The target is an addiction module antidote protein from Alphaproteobacteria, or possibly one domain of it. The site spans its N-terminal helix and a neighbouring surface of loops and helices, mixing nonpolar side chains with aspartates.

Target sequence: MAKDLASLFAFRDLRAYPLAAVHIIMATRLCILFGQAGRDPLPDLAVRMRSMDAARRVERLARAIQQDWPDPFLIHRPCSVRLTPDEALLGDLVVAAAQGDDATAITILRDMLPAETAQHLFESAIAATAAIQLAQCQPHRPSL

The starting design, a 63-residue minibinder: MIIKIVGDYDPDKLIYRVYLNGDFKMYLSEENAEKLKKEIREKFDRGEIDSIGLNDIFKKEVN

The predicted pose of the binder on its target:
């Protein structure tokens, strides 16, 4: 059970998350900041992710979060290694998406979202995660 | 240490927000909010937690 007394004291550090989750959390920060400024985040996302497909899927996820989250999604500064509780929950959701762990994803989301909304959000997370992972495996092999 | 478990102002949203010393920590369903309150009370009774302020604050329906 991730929703117990011990979880109130859990670490919320970006460095503890796998690379796909790090990318998605940082991209979500960017989407929210650009939205507040009335600017289109997509060009910046595409450069950072080296993939327009990944950028679009992450932007779609960030939009779903902003539409469906019970409160405004709390972010830290773009360069912060510390995570808000919202960012940590998103990181955990991306980990579940990367592992194909539907049960964990639903457990994460059911305490805050209706089942249909949670499923839609999880599907968006799966798509964004898969696109990020694909972009990381581009032809230039990171064999070093 | 002060833990607040606060119900949503919208009675149709059975969602609870948990704060530790004023800092937001997590959302809980009603079921999980009750489980958390029970865990905290049991640990306090067993002396595993020295002292805490546990406030169960429910917002009234807003019309």
């Amino acid at each position: 059970m991730a929703k117990d007394l011990a979880s109130l004291f859990a670490f919320r550090d970006l460095r503890a998350y796998p690379l796909a989750a790090v990318h998605i959390i940082m991209a979500t920060r960017l989407c929210i900041l650009f939205g507040q400024a009335g600017r289109d985040p997509l060009p910046d996302l595409a450069v950072r992710m080296r993939s327009m497909d990944a950028a679009r899927r992450v932007e779609r996820l960030a939009r779903a979060i902003q539409q469906d989250w019970p409160d405004p999604f709390l972010i830290h500064r773009p360069c912060s290694v510390r995570l808000t509780p919202d960012e940590a929950l998103l990181g955990d959701l991306v980990v579940a998406a990367a592992q194909g762990d539907d049960a964990t994803a639903i457990t994460i989301l059911r305490d805050m979202l209706p089942a249909e909304t949670a499923q839609h959000l999880f599907e968006s997370a799966i798509a964004a995660t898969a696109a990020i992972q694909l972009a990381q495996c581009q032809p230039h092999r990171p064999s070093l | 240490m002060i833990i607040k478990i606060v119900g949503d102002y919208d009675p149709d949203k059975l969602i609870y927000r948990v704060y530790l010393n004023g800092d937001f920590k997590m959302y809980l369903s009603e079921e999980n909010a009750e489980k958390l309150k029970k865990e905290i009370r049991e640990k306090f009774d067993r002396g595993e937690i020295d002292s805490i302020g546990l406030n169960d604050i429910f917002k009234k329906e807003v019309n």

Target residues are labelled as such below, and all others belong to the binder. At the start, binder strands 1 to 3 covered target L8 and F9, helix 1 lay against target L5, and strands 2 and 3 reached target P70, D71 and M112. Every structure and binding change here is a computational prediction, not an observation. Each trial altered the incumbent, the best design up to that point, and was compared with it.

## Trial 1

The changes were I15N/R17Y/L36R. Predicted outcome: a loss of affinity. I15 had rested on target P70 and M112, R17 had formed a salt bridge with target D71, and L36 had lain against target D4 and L5. The variant could not be placed reliably, but giving up both nonpolar packing and a charge pair was a plausible cause.

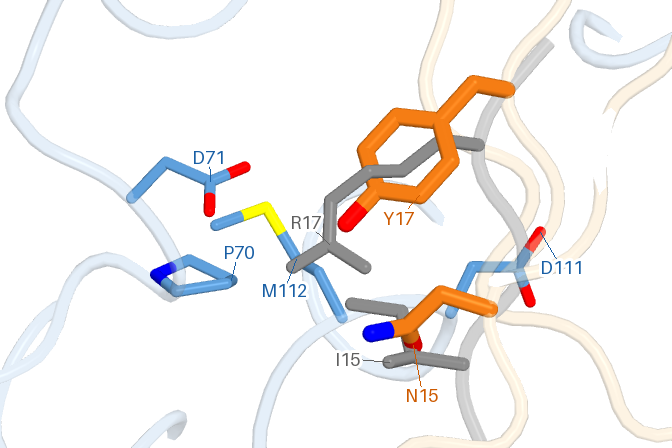
I15N and R17Y overlaid on the earlier pose near target P70, D71 and M112, with old side chains gray, new ones orange and target residues blue. Each close-up shows one of several predicted models, with close polar atoms joined by dashes; the text counts only contacts that most of the models share.

## Trial 2

Once M26V/Y27F/L28H was in the sequence, predicted affinity was much lower. No dependable pose emerged. M26 had touched target K3, S7 and L8, and L28 target K3. Y27 had packed against target P70 and M112 while hydrogen bonding to target D71. Phenylalanine lacks the hydroxyl for such a bond, though the other changes may also have mattered.

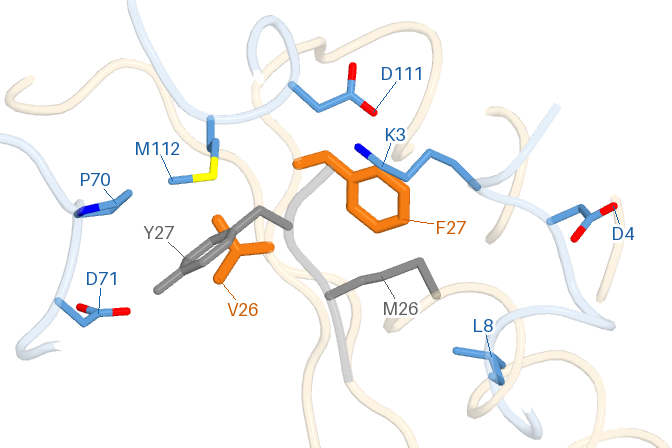
Y27F and M26V overlaid on the earlier pose near target L8, P70, D71 and M112.

## Trial 3

Compared with the incumbent, the binder carrying F24R/K25A/E39Q showed a gain in predicted affinity. F24 had leaned on target P85, whereas R24 formed salt bridges with target D71 and D86 and touched target L74. Q39 removed a negative charge near target D4, and A25 gave up most of the lysine's contact with target L8. Better charge matching may have helped, although no change was tested alone. All three were carried forward.

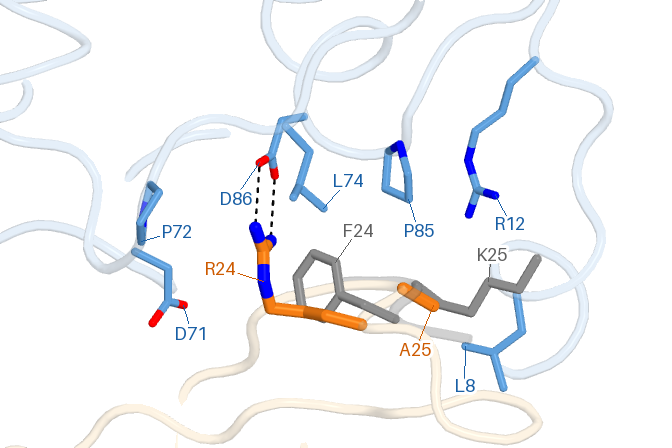
F24R and K25A with target L8, D71, L74, P85 and D86.

## Trial 4

For D12E/N32R/G47V, modelled binding improved on the incumbent. N32 had hydrogen bonded to target D111, and the longer, positive R32 formed salt bridges with both target D4 and D111. Positions 12 and 47 had no lasting contact before or after, but the nearby K13 gained a hydrogen bond to the backbone of target R110. Either region could have contributed. This variant became the incumbent.

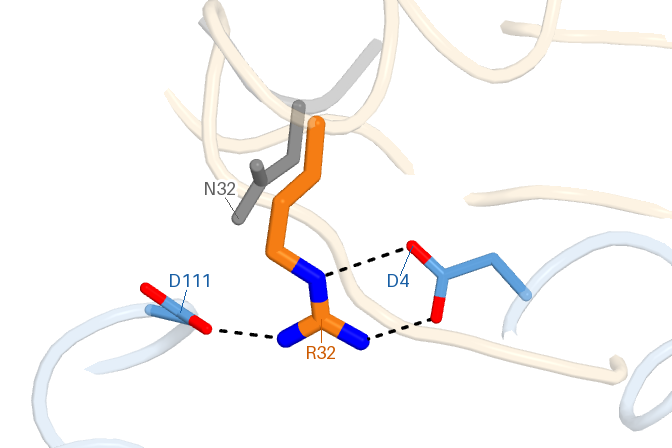
N32R with target D4 and D111.

## Trial 5

Next came I5V/R32T/I40L. Predicted outcome: a loss of affinity. T32 touched target K3 in place of the arginine's salt bridges, and K13 lost its backbone hydrogen bond. Position 5 stayed clear of the target, and position 40 still only grazed target L5. Threonine may have been too short to reach target D111, which asparagine and arginine had both engaged.

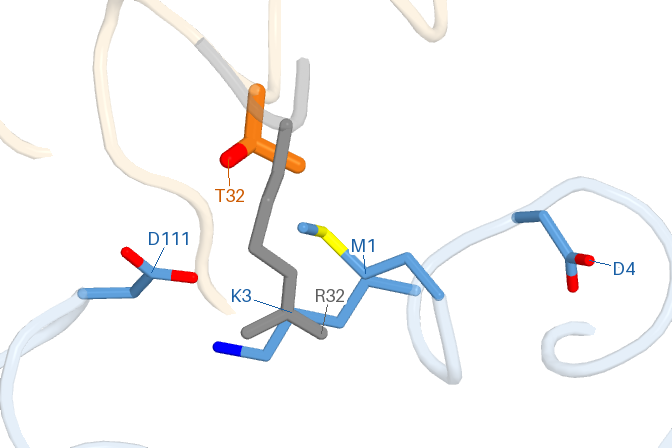
R32T with target K3, D4 and D111.

## Trial 6

With K13L/R32Q/L36W in place, computed affinity fell sharply. The variant's position on the target was uncertain. It gave up the charge of R32 and the amine of K13, which had bonded to the backbone of target R110. It also put a bulky ring where L36 had fitted against target D4 and L5. Any of these could have been costly.

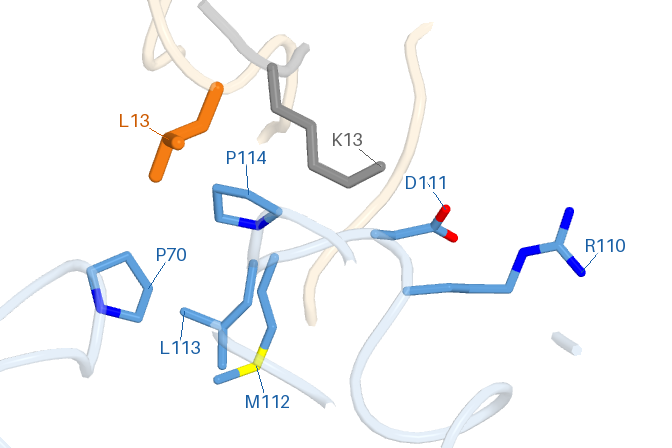
K13L with target P70, R110, M112, L113 and P114.

## Trial 7

Relative to the incumbent, R24K/A25F/Y27I showed a large loss of predicted affinity. There was no trustworthy pose to inspect. Lysine kept the charge at 24, but isoleucine could offer neither the ring nor the hydroxyl that Y27 had presented to target W69, P70, D71 and M112. F25 also added bulk where alanine had just brushed the target.

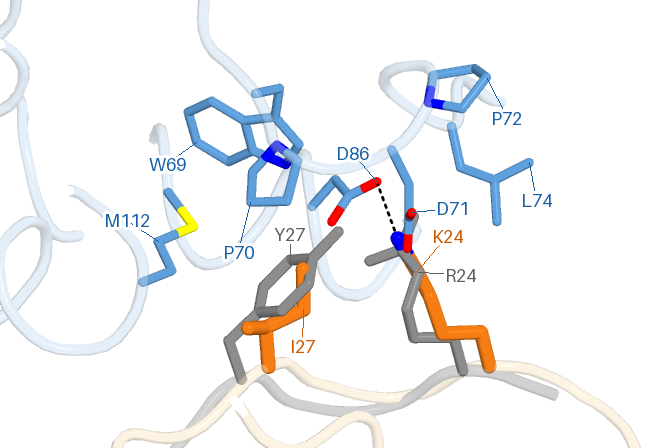
Y27I and R24K with target W69, P70, D71, D86 and M112.

## Trial 8

Predicted binding for K13L/L28F/K43T came out far below the incumbent's. L13 touched target P70 and P114, but its side chain could not hydrogen bond to the backbone of target R110. F28 settled against target D4, and T43 kept the contact with target L5. Meanwhile M1, I3 and L20 lost contacts with target L8 or F9, so disturbed packing along the N-terminal helix may have contributed.

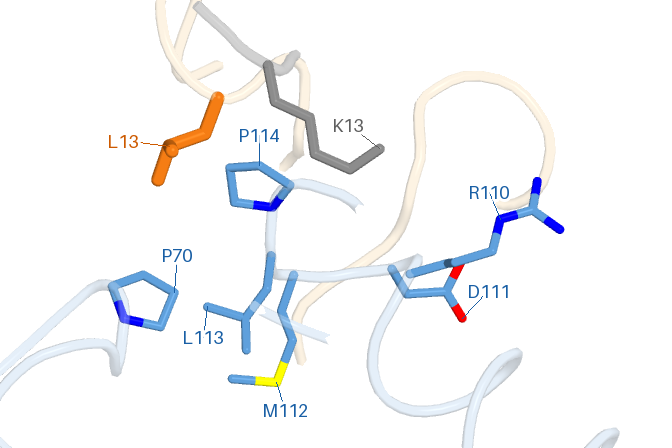
K13L with target P70, R110, M112 and P114.

## Trial 9

This trial made Y27R/L28R/I40Y. Predicted outcome: a large loss of affinity. L28 and I40 had made only glancing contacts, while Y27 had been closely engaged. Arginines might seem suited to the nearby target aspartates, yet no convincing pose resulted. One reading is that charge could not replace the tyrosine's packing.

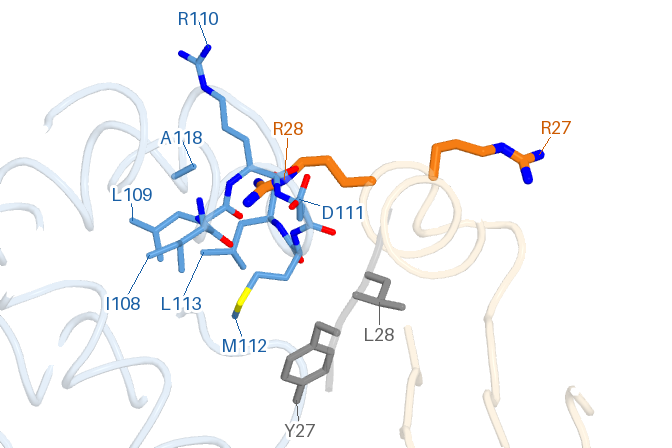
Y27R and L28R overlaid on the earlier pose near target R110, D111 and M112.

## Trial 10

Once R17Y/R24Y/Q39I was introduced, expected affinity was far lower. The changes removed both arginines paired with target D71, along with the hydrogen bond from Q39 to the backbone of target M1. The binding geometry was unresolved, but leaving that acidic patch without a positive partner was a likely cost.

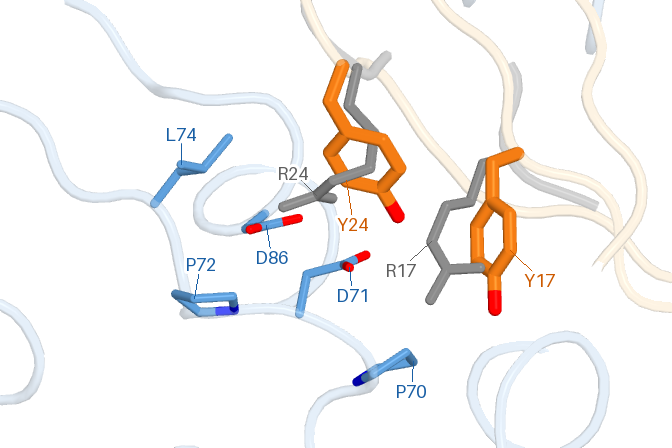
R24Y and R17Y overlaid on the earlier pose near target D71, L74 and D86.

## Trial 11

Against the incumbent, the binder carrying I5V/G7L/D8S showed higher predicted affinity. V5 now met target L8, and I3 moved from target L8 to F9. K13 lost its backbone hydrogen bond and rested on target P70. Neither L7 nor S8 made steady contact, and I5V had also been part of the loss in trial 5, so the contacts explained the gain only partly. All three changes were kept.

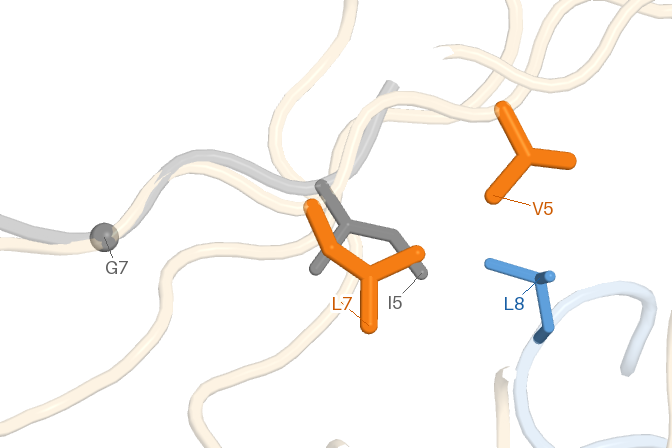
I5V and G7L near target L8, with the old binder overlaid on the new pose.

## Trial 12

For L20R/Y27W/Q39K, modelled binding was much weaker than the incumbent's. W27 kept the tyrosine's contacts, including a hydrogen bond to target D71. R20 still lay against target L8 and F9, but brought a charge to a nonpolar surface. K39 traded a backbone hydrogen bond for contact with target L5. I15 also lost target M112, and R32 came near the like charge of target R110. Similar contacts may thus have concealed a poorer chemical fit.

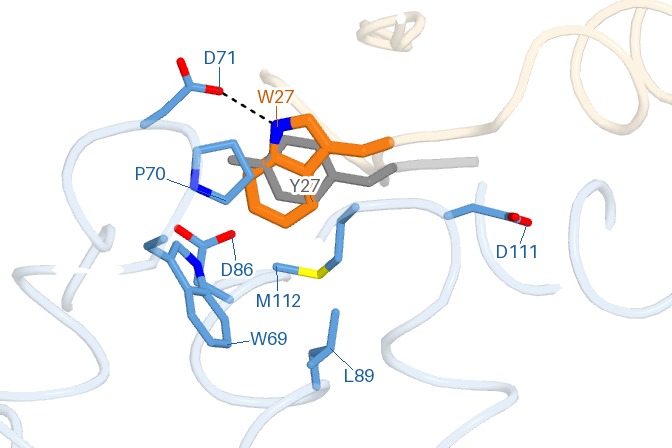
Y27W with target W69, P70, D71 and M112.

## Trial 13

The changes here were R24F/Q39E/R41Y. Predicted outcome: about the same affinity. F24 gave up the salt bridges to target D71 and D86 and returned to target P85. E39 touched target L5, and position 41 stayed out of the interface. With R17 still paired to target D71, nonpolar packing at 24 may have been a workable substitute. The incumbent was retained.

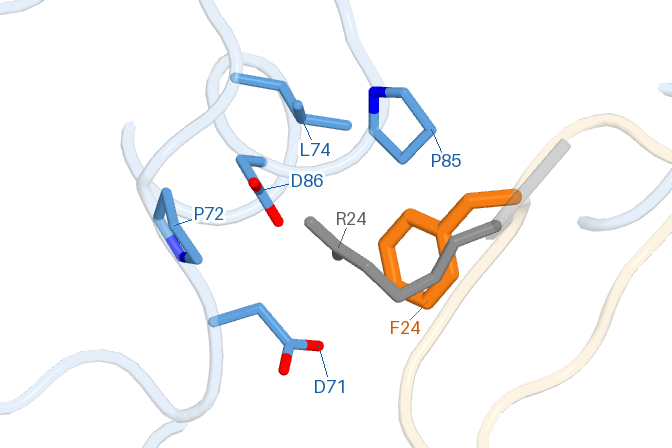
R24F with target D71, L74, P85 and D86.

## Trial 14

Once R17L/R24P/K43F was in the sequence, predicted affinity dropped steeply. L17 and P24 both touched target L74, while F43 stayed on target L5. The binder shifted, with D23 pairing with target R77 and I15 leaving target P70 and M112. Losing both arginines probably loosened the hold on target D71, and proline, which lacks a backbone NH, may have disturbed strand 3.

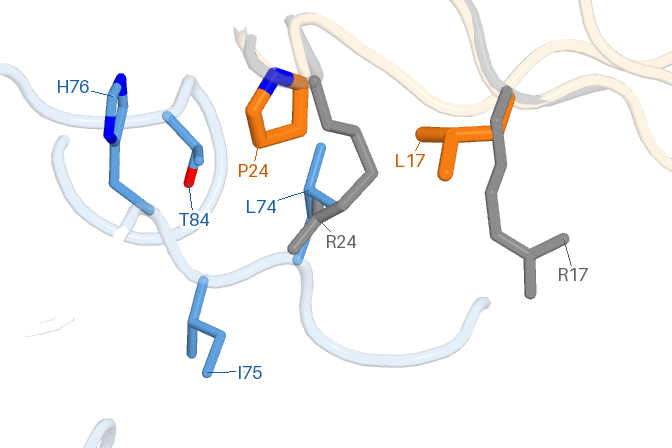
R24P and R17L near target L74 and H76, with the old binder overlaid on the new pose.

## Trial 15

Compared with the incumbent, A25K/R32N/Q39E showed essentially no change in predicted affinity. All three restored starting residues. K25 regained target L8, N32 hydrogen bonded to target D111, and E39 bonded to the backbone of target L5 while sitting near the like charge of target D4. These contacts, with those regained by M26, L28 and S29, may have offset the loss of R32's salt bridges. The incumbent stayed.

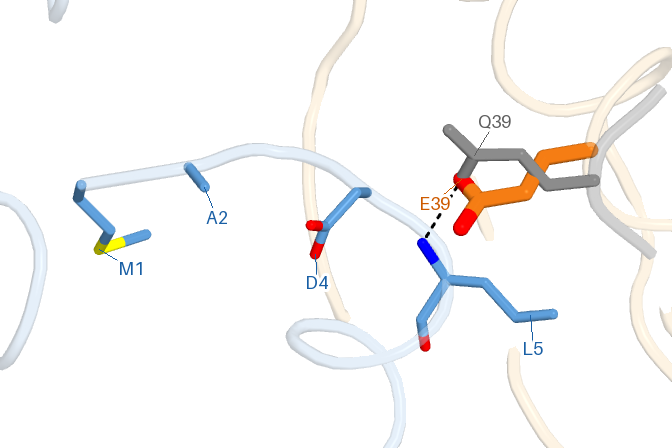
Q39E with target M1, D4 and L5.

## Trial 16

Computed binding for K13L/I15H/R17V fell far short of the incumbent's. H15 hydrogen bonded to target D71 and the backbone of target P70, but L13 only skimmed target P72 and V17 made no lasting contact. The pose shifted, R24 lost its salt bridges, and Y27 left target P70. The new hydrogen bonds apparently could not make up for that rearrangement.

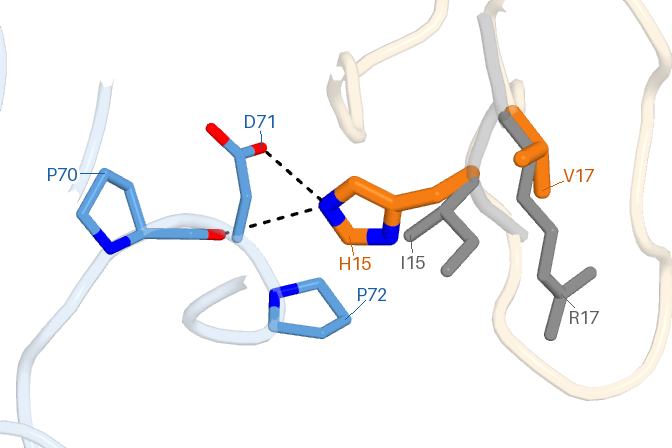
I15H and R17V near target P70, D71 and P72, with the old binder overlaid on the new pose.

## Trial 17

This variant carried R24W/Y27D/L28A. Predicted outcome: a large loss of affinity. L28 had been peripheral, but the other changes removed the salt bridges of R24 and put an acid where Y27 had bonded to target D71. Repulsion and lost packing were reasonable suspects, though no reliable pose was available to support this.

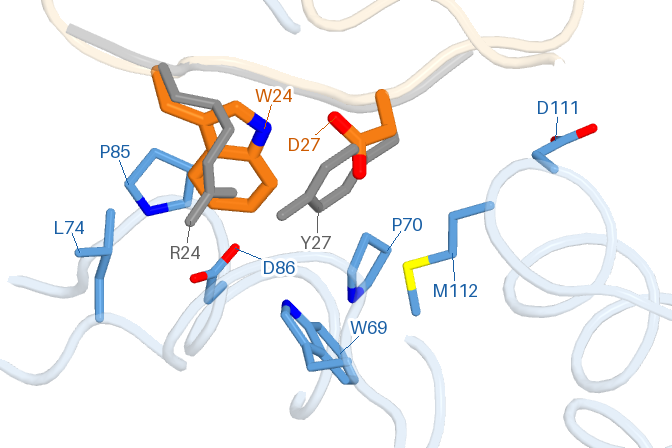
R24W and Y27D overlaid on the earlier pose near target W69, P70, D86 and M112.

## Trial 18

With V6T/R24F/I49V in place, predicted affinity was much lower. F24 touched target L74 without gaining target P85 as it had in trial 13. Besides the salt bridges at 24, R32 lost its pairing with target D4, and R17 and Y27 packed less against target D71. Positions 6 and 49 made no steady contact. Because R24F had been tolerated earlier, these strand changes may have acted indirectly, through the binder's fold.

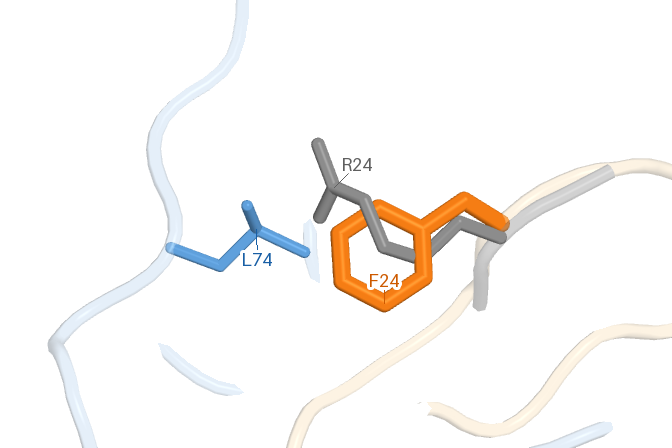
R24F near target L74, with the old binder overlaid on the new pose.

## What the target wants from a binder

The best design came from trial 11 and combined I5V/G7L/D8S/D12E/F24R/K25A/N32R/E39Q/G47V. It was predicted to bind far better than the start, with a confidently modelled interface.

Final sequence: MIIKVVLSYDPEKLIYRVYLNGDRAMYLSEERAEKLKKQIREKFDRVEIDSIGLNDIFKKEVN

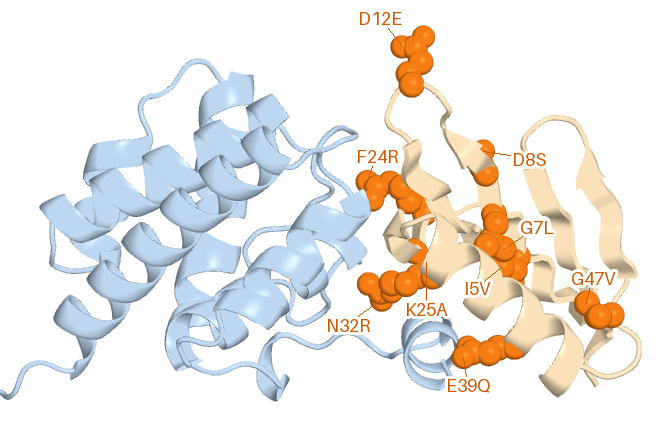
The final complex, with the target pale blue, the binder pale orange and side chains that differ from the start as orange spheres.

Since changes always came in groups, the preferences at single positions are inferences. The predictions favor tyrosine at 27, packing against target W69, P70 and M112 and hydrogen bonding to target D71. Beside it, they favor arginine at 17 for that same aspartate and nonpolar I15 on target P70 and M112. Every variant that replaced any of these fared worse, as did every variant with K13L.

Along the target's N-terminal helix, the predictions favor nonpolar side chains: I3, V5, L20, M26 and F44 against target L8 or F9, and L36 against target L5, which K43 also touches. Other positions appear more flexible. Arginine at 24 suits target D71 and D86, though phenylalanine was tolerated when it reached target P85. Arginine or asparagine at 32 can engage target D111, and glutamine or glutamate can serve at 39.

The predictions argue against leaving target D71 without a positive partner, putting charge at 20, 27 or 36, or adding much bulk at 36. They also suggest caution with residues that make little or no contact, such as V6, L28, I40 and I49, since even conservative changes among these accompanied predicted losses of affinity.